# A minibinder at the strand edge of an FAD-binding oxidoreductase

The surface covered by the binder was a largely hydrophobic patch of β-strands, bordered by a helix and glycine-containing loops. It belonged to an FAD-binding oxidoreductase from the Chryseobacterium group, possibly represented here by a single domain. All structures and binding outcomes below were predicted, with no affinity measurements to support them.

Target sequence: MEQHIYKGKLTQFHRLKIAKKEELTKNTFSVEFEIPHHLKKNFAFEAGQFVSIKFQAGSTEVINDYSMTSAPYEEKIALGIKVNSPRGAALQLFENYREGDELWVSEPSGRFTLIAKPSEFRTIVGFAAGIGITPILSHFKNILYNEPRTRLFLFSGIKIRMN

Starting binder, 74 residues: MSKPKYVVLVSLPNGNGGSDQGILFARNKKEVLEMLKKIKKKYKKSLPKEDLEVLEEIIEELEEEVEEEEEEEE

Here is the predicted structure of the unmutated complex.
């Protein structure tokens, strides 16, 4: 494991193996990590949180933040990553790292979180564009699992009636 | 209960290469409507046109729903 300050915050990084890498769309792929049993608590997260990945992009070491698409009950770190540029770091991550390769992955963090309560009966409206949908998916999965009476509406090019 | 009945989750491009994220709590549809209007004003320049058009349609529909509910409650 390795610690350093990233964006003004003491951040702990661990080497994790890529368990699965999958192209989702032309410009979007997913990465899922193996979490060793002894690190299970270190990688516990809340829906809407992200991890940072440190990797080589050409001759440069970069650190980028990626939101989980998975929910806590799934007990895995799965990320959705958008490739915005043919010369960008995300494309290099996609092309140069394979299942079984290791990456430096931060412990989960972020404050874009919502406490789920089993007795809640509420309406949650998600408004997302582009890769911004990834933490919304994490939230929606988490709420569907934990709040069976709560209604969910997603606006991402789809019109949904509010009730 | 005094708890909010509506939660608005926002994850939208900010025009600087990243996304702004927010959680807004509302008690009723009227408060949700006002939040969506503020979101439209703030993100008008950075939202893709298709997403902005959807937001405008939702605002119009919610305006109708809020008006209908106020008439029924008289």
């Amino acid at each position: 494991m390795e610690q350093h300050i990233y964006k003004g915050k003491l951040t702990q990084f661990h080497r994790l193996k890529i368990a699965k890498k999958e192209e989702l769309t032309k410009n979007t792929f997913s990465v899922e990590f193996e979490i060793p049993h002894h690190l299970k608590k270190n990688f516990a997260f809340e829906a809407g949180q992200f991890v940072s990945i440190k990797f080589q992009a050409g001759s440069t070491e970069v650190i980028n933040d990626y939101s989980m698409t998975s929910a806590p009950y799934e007990e895995k770190i799965a990320l959705g990553i958008k490739v915005n540029s043919p010369r960008g770091a995300a494309l290099q991550l996609f092309e140069n790292y394979r299942e079984g390769d290791e990456l430096w992955v931060s412990e989960p963090s972020g404050r874009f979180t919502l406490i789920a309560k089993p007795s809640e009966f509420r309406t949650i409206v998600g408004f997302a564009a582009g890769i911004g949908i990834t933490p919304i998916l994490s939230h929606f999965k988490n709420i569907l699992y934990n709040e069976p009476r709560t209604r969910l509406f997603l606006f991402s090019g789809i019109k949904i009636r509010m009730n | 209960m005094s708890k909010p009945k509506y939660v608005v989750l926002v994850s939208l491009p900010n025009g600087n290469g990243g996304s702004d994220q927010g959680i807004l709590f509302a008690r009723n549809k009227k408060e949700v409507l006002e939040m969506l209007k503020k979101i439209k004003k703030k993100y008008k320049k950075s939202l893709p046109k298709e997403d902005l058009e959807v937001l405008e349609e939702i605002i119009e529909e919610l305006e109708e729903e809020v008006e209908e509910e106020e008439e029924e409650e008289e």

The binder's first strand paired with the target through backbone hydrogen bonds, from Lys5, Val7, Leu9 and Ser11 to target Thr123, Val125, Phe127 and Ala129. Its second strand covered the target loop from Phe112 to Leu114, while its second helix lay against target Phe127, Ala129, Phe155 and Gly157. Each variant was made from, and compared with, the template: the best design up to that point.

## 1. L47S

The L47S variant was predicted to bind far more weakly than the starting design, which remained the template. Leu47, in a binder loop, had grazed target Phe127 and Ala129, whereas serine only brushed target Ile158. The binder shifted, and its Leu12 and Leu55 both lost hold of target Phe127. The leucine may have supported this hydrophobic cluster in a way that a small polar residue could not.

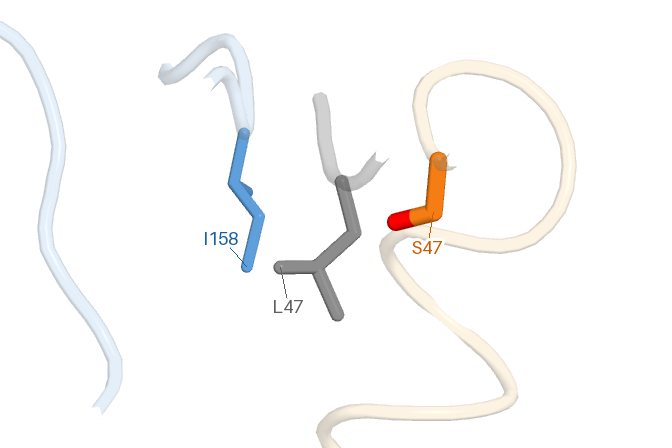
L47S near target Ile158, with the old binder laid onto the new pose; the old side chain is gray, the new one orange and target residues blue. In every panel, a dashed line is a polar contact in that particular model; the text goes by what most predictions agree on, which may be fewer bonds.

## 2. L55A

L55A left the score essentially unchanged and was not kept. Alanine in the second helix still reached target Phe127, as leucine had, and binder Leu36 now met the same ring. That neighbor may have compensated for the smaller side chain.

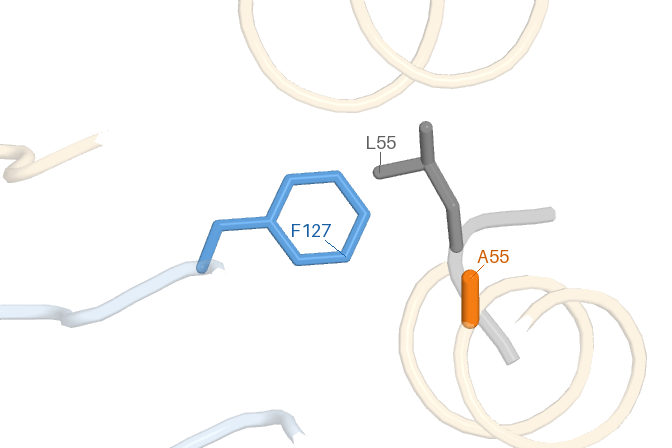
L55A beside target Phe127.

## 3. Y6S

In silico, Y6S underperformed the template by a wide margin. Tyr6 of the first strand had rested against target Thr123, which serine scarcely reached. The aromatic ring probably supplied useful packing at this end of the paired strands, and it may also have steadied the binder's sheet.

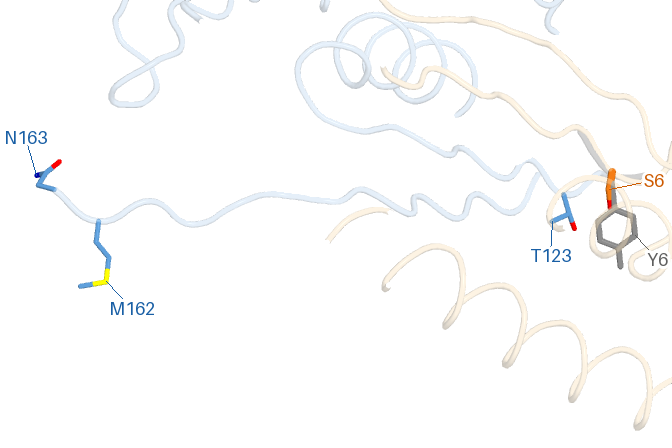
Y6S with target Thr123, Met162 and Asn163.

## 4. E65P

The E65P replacement was markedly inferior by the score. Neither residue at this second-helix position made lasting contact with the target, but binder Leu12 moved from target Phe127 to Ala129. Proline lacks the amide hydrogen needed for helical hydrogen bonding, so a disturbed helix was a plausible cause.

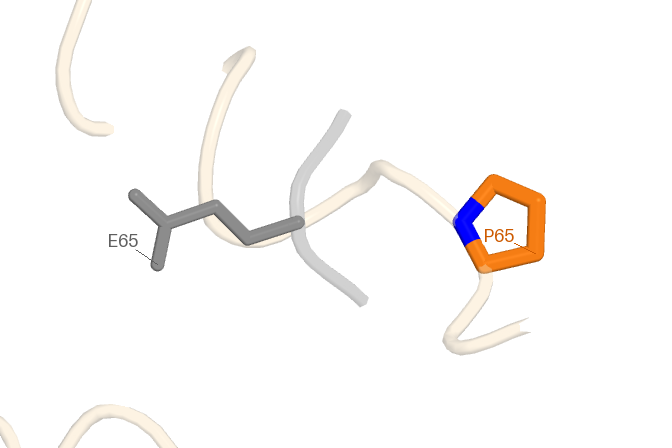
E65P with the old binder laid onto the new pose and no target residue close enough to be drawn.

## 5. V32F

V32F performed about as well as the template in silico and was set aside. Valine in the first helix had no steady partner on the target, while the larger phenylalanine reached target Val125. Binder Leu9 also exchanged target Phe112 for Phe140. The added hydrophobic contact thus came with rearranged packing and no net advantage.

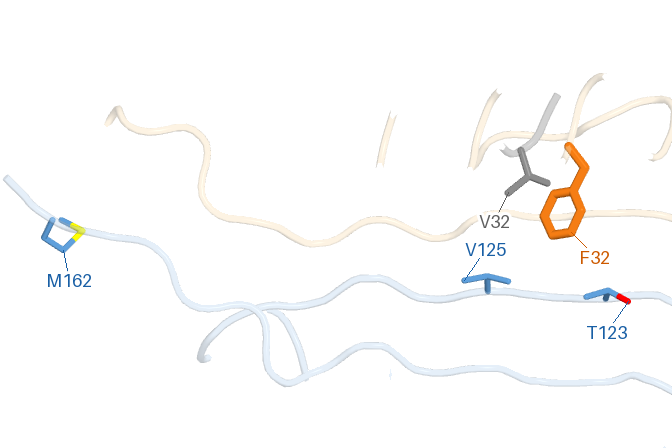
V32F with target Thr123, Val125 and Met162.

## 6. L62V

With L62V, predicted binding became weaker. Neither leucine nor valine at this second-helix position engaged the target consistently, so direct contacts did not explain the result. Valine is shorter and less suited to helices, and it may have supported the fold less well.

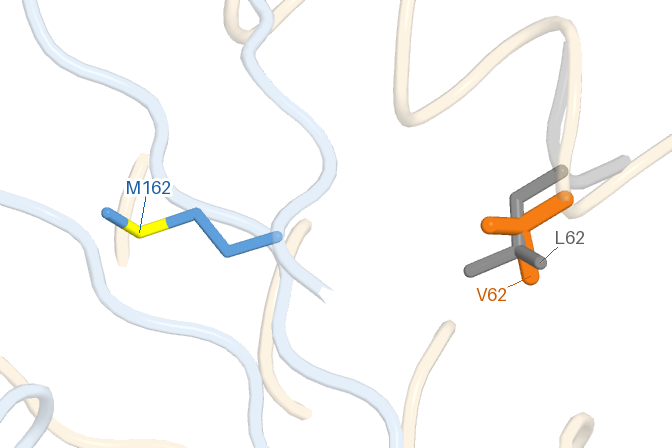
L62V near target Met162.

## 7. Q21N

Q21N was superior by the score and became the template. Both amides lay against target Phe112 from the binder's second strand, and no other contacts changed. Asparagine, shorter by one methylene and less flexible, may have fitted beside the ring more neatly, although the contacts alone did not account for the gain.

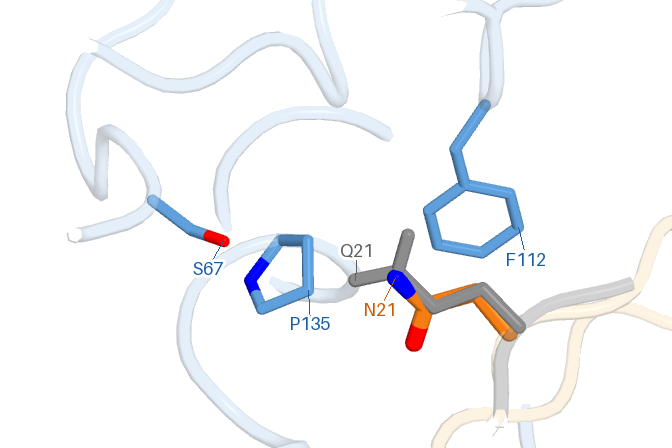
Q21N with target Ser67, Phe112 and Pro135.

## 8. L24V

Against the Q21N template, L24V was predicted to bind much more weakly. This second-strand position had no steady target contact with either residue, yet the pose shifted. Binder Leu12 left target Phe127 and binder Asp51 left target Ala129, while binder Val8, Leu36 and Ile39 settled on that phenylalanine. The shorter side chain may have altered the internal packing that positioned the binding surface.

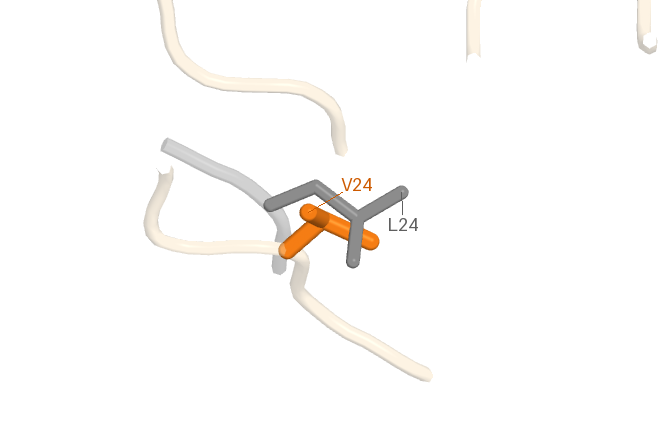
L24V, with no target residue near enough to be drawn.

## 9. V8I

V8I underperformed in silico. Val8 in the first strand had only skimmed target Val125; isoleucine pressed against target Phe127, as did binder Leu36. More hydrophobic contact was therefore no guarantee of improvement, perhaps because the extra carbon crowded the junction of the two proteins.

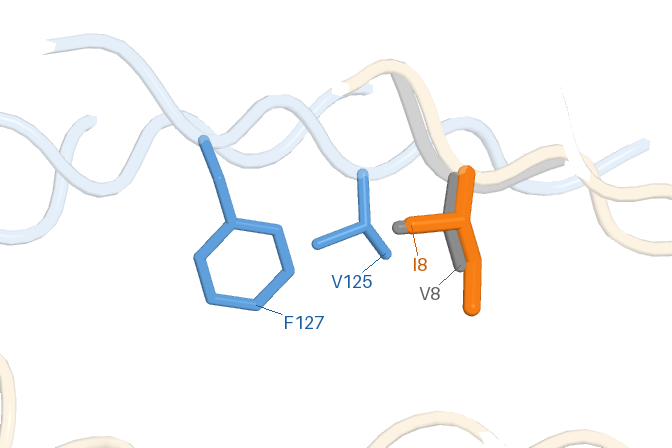
V8I beside target Val125 and Phe127.

## 10. G22A

The score placed G22A below the template. Glycine and alanine in the second strand both made only glancing contact with target Phe112. Gains elsewhere, including a salt bridge from binder Glu61 to target Lys159, did not explain the decline. The site may have needed the small size or backbone freedom of glycine.

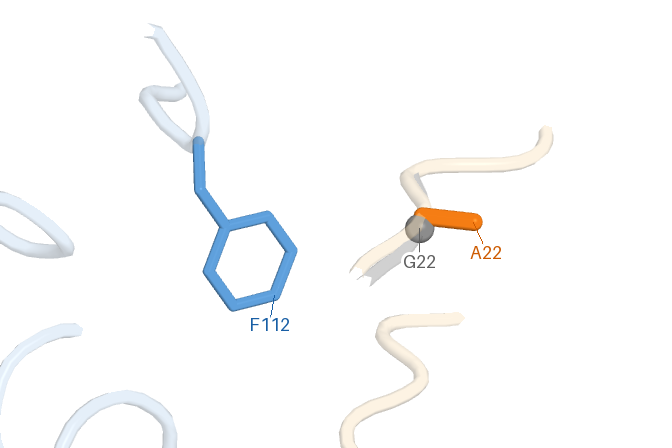
G22A near target Phe112.

## 11. I23L

Much weaker binding was predicted for I23L. In the template, Ile23 of the second strand lay on target Phe112 and Thr113; leucine kept Phe112 but traded Thr113 for Leu114. Because the two residues are isomers, shape was the likely issue. The β-branched isoleucine favors strands and may have matched this target loop better.

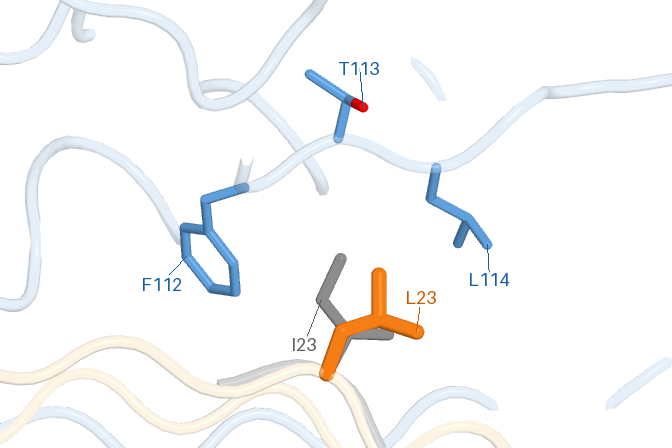
I23L with target Phe112, Thr113 and Leu114.

## 12. D51N

D51N proved far inferior by the score. From the second helix, Asp51 had packed against target Ala129 and formed a hydrogen bond to the backbone of target Gly157. Asparagine lost both interactions and only brushed target Phe155 and Ser156. A carboxylate is a stronger hydrogen-bond acceptor than a neutral amide, which may explain why similar size was not enough.

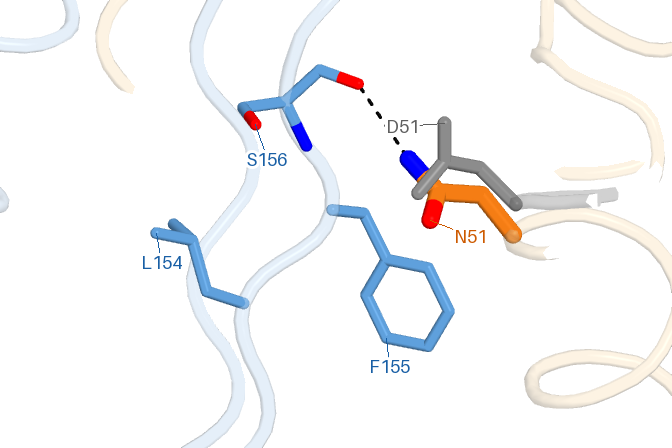
D51N with target Leu154, Phe155 and Ser156, the old binder laid onto the new pose.

## 13. E50D

E50D made no appreciable difference to predicted binding, and Q21N remained the template. Either acid at this second-helix position barely reached target Gly157, consistent with a peripheral role. Binder Val7 lost contact with target Leu114 at no evident cost.

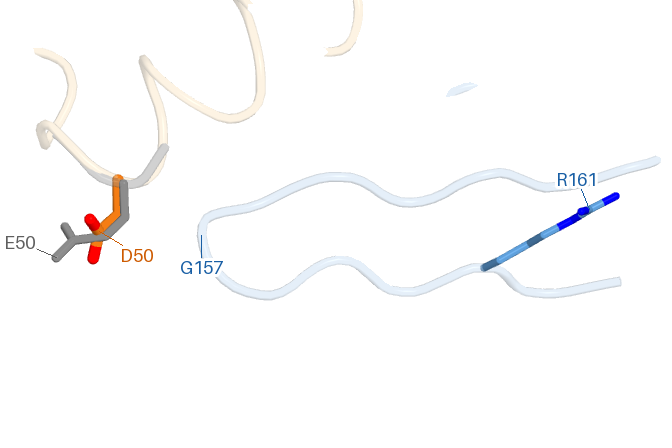
E50D near target Gly157 and Arg161.

## 14. S19Y

The S19Y variant was predicted to bind more tightly, and Q21N+S19Y became the template. Ser19 in the second strand had made only slight contact with target Ile131 and Gly132. Tyrosine packed against both and formed hydrogen bonds to the backbone of target Ala129 and Ile131. Binder Glu50 also settled onto target Gly157, while binder Val7 left target Leu114.

Small residues such as alanine and glycine leave their backbone accessible. Tyrosine probably suited this stretch because it offered both a broad ring to cover the surface and a hydroxyl to engage its polar groups.

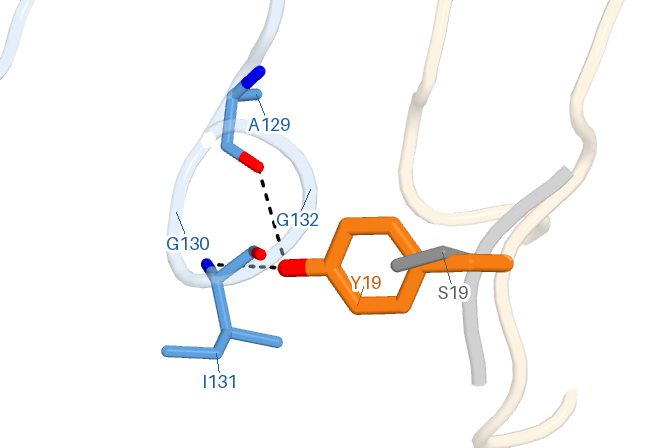
S19Y with target Ala129, Gly130, Ile131 and Gly132.

## 15. V10T

V10T was on a par with the new template by the score and was not adopted. Valine and threonine have similar branched shapes, and from the first strand both lightly touched target Phe112, Phe127 and Ile136. Preserving that shape apparently mattered more than the exchange of a methyl for a hydroxyl.

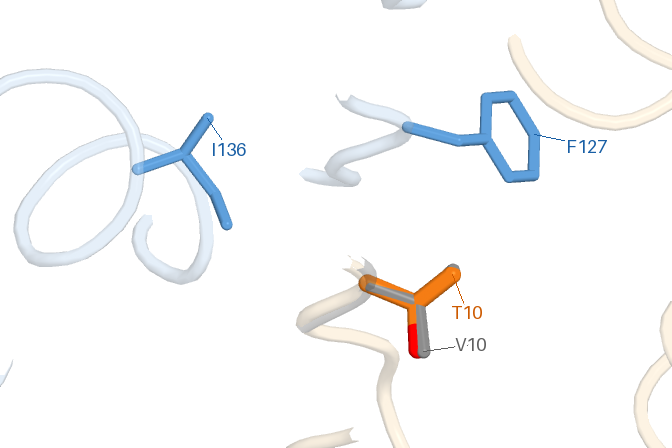
V10T with target Phe127 and Ile136.

## 16. E50D

Repeated on the Q21N+S19Y template, E50D again neither outperformed nor underperformed in silico. Glutamate had rested on target Gly157, whereas aspartate lay against target Lys159, without a salt bridge. The exchange of partners appeared to be an even one, and glutamate was retained.

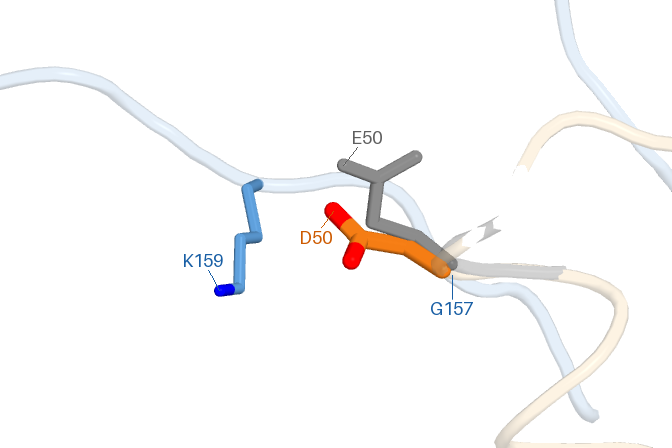
E50D with target Gly157 and Lys159.

## 17. K5P

Predicted binding was about the same with K5P, so the template stood. Proline preserved the backbone hydrogen bond to target Thr123 and added packing against target Arg122, while binder Leu9 gained target Phe112. Since proline cannot donate a backbone hydrogen bond, this first-strand position presumably paired through its carbonyl, which would explain the tolerance.

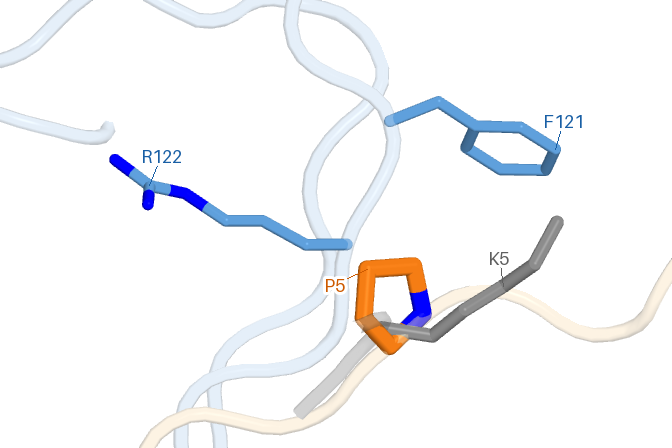
K5P with target Phe121 and Arg122.

## 18. E57D

E57D scored level with the template and was not carried forward. Neither acid made persistent contact with the target from this point on the second helix. Shortening the side chain while keeping its charge seemed to matter little there.

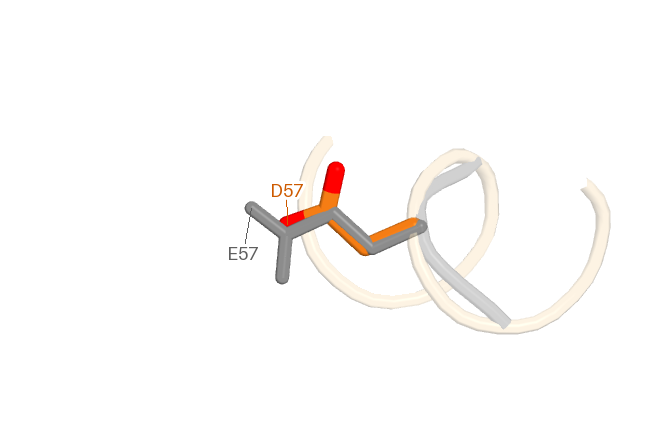
E57D, with no target residue within drawing range.

## 19. V8R

V8R underperformed severely in silico. The original valine had lightly touched target Val125, but with arginine no reliable pose was obtained, so no new contacts could be assigned. A long, charged side chain would be poorly suited to the hydrophobic surroundings of target Val125 and Phe127. Together with V8I, the result suggested little room for anything larger than valine.

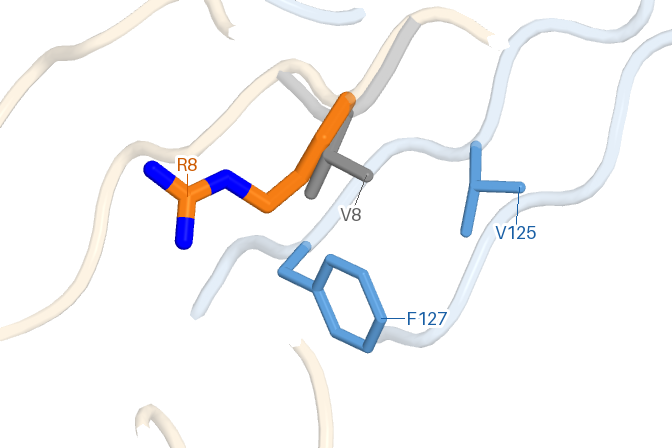
V8R with target Val125 and Phe127.

## The resulting design

The best design was Q21N+S19Y. It was far superior to the starting binder by the score, and its interface was predicted with confidence. Both replacements lay in the second strand, and each had improved predicted binding when introduced.

Final sequence: MSKPKYVVLVSLPNGNGGYDNGILFARNKKEVLEMLKKIKKKYKKSLPKEDLEVLEEIIEELEEEVEEEEEEEE

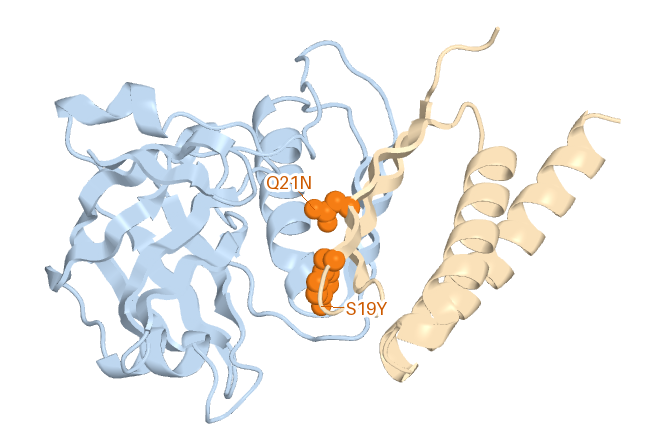
The whole final complex, with the target pale blue, the binder pale orange and the side chains that differ from the start as orange spheres.

## What the predictions favored at this surface

The modelled interface rested on backbone pairing of binder residues 5, 7, 9 and 11 with the target from Thr123 to Ala129. Along that strand, the predictions favored tyrosine over serine at binder position 6 and a compact valine at 8. Binder Val7 and Leu9 covered target Ile124, and binder Leu12 lay on target Phe127, though these three binder positions were not varied.

On the second strand, they favored tyrosine at 19 against target Ala129, Ile131 and Gly132, a short amide at 21 beside target Phe112, glycine at 22 and β-branched isoleucine at 23. On the other flank, the preferred binder residues were a hydrophobic leucine at 47, near target Phe127, and an aspartate at 51, hydrogen-bonded to the backbone of target Gly157. Binder positions 5, 10, 32, 50, 55 and 57 tolerated the replacements tried without benefiting from them.

The predictions argued against added bulk or charge at binder position 8, neutralizing Asp51, shortening Leu24 or Leu62, and placing proline at helical position 65. Those last three positions made no steady target contact, suggesting that the supporting fold mattered too. Extra contact with target Phe127 often appeared in inferior variants and was no goal in itself. The favored binder kept its strand pairing and internal packing, and fitted its second strand to the neighboring target surface.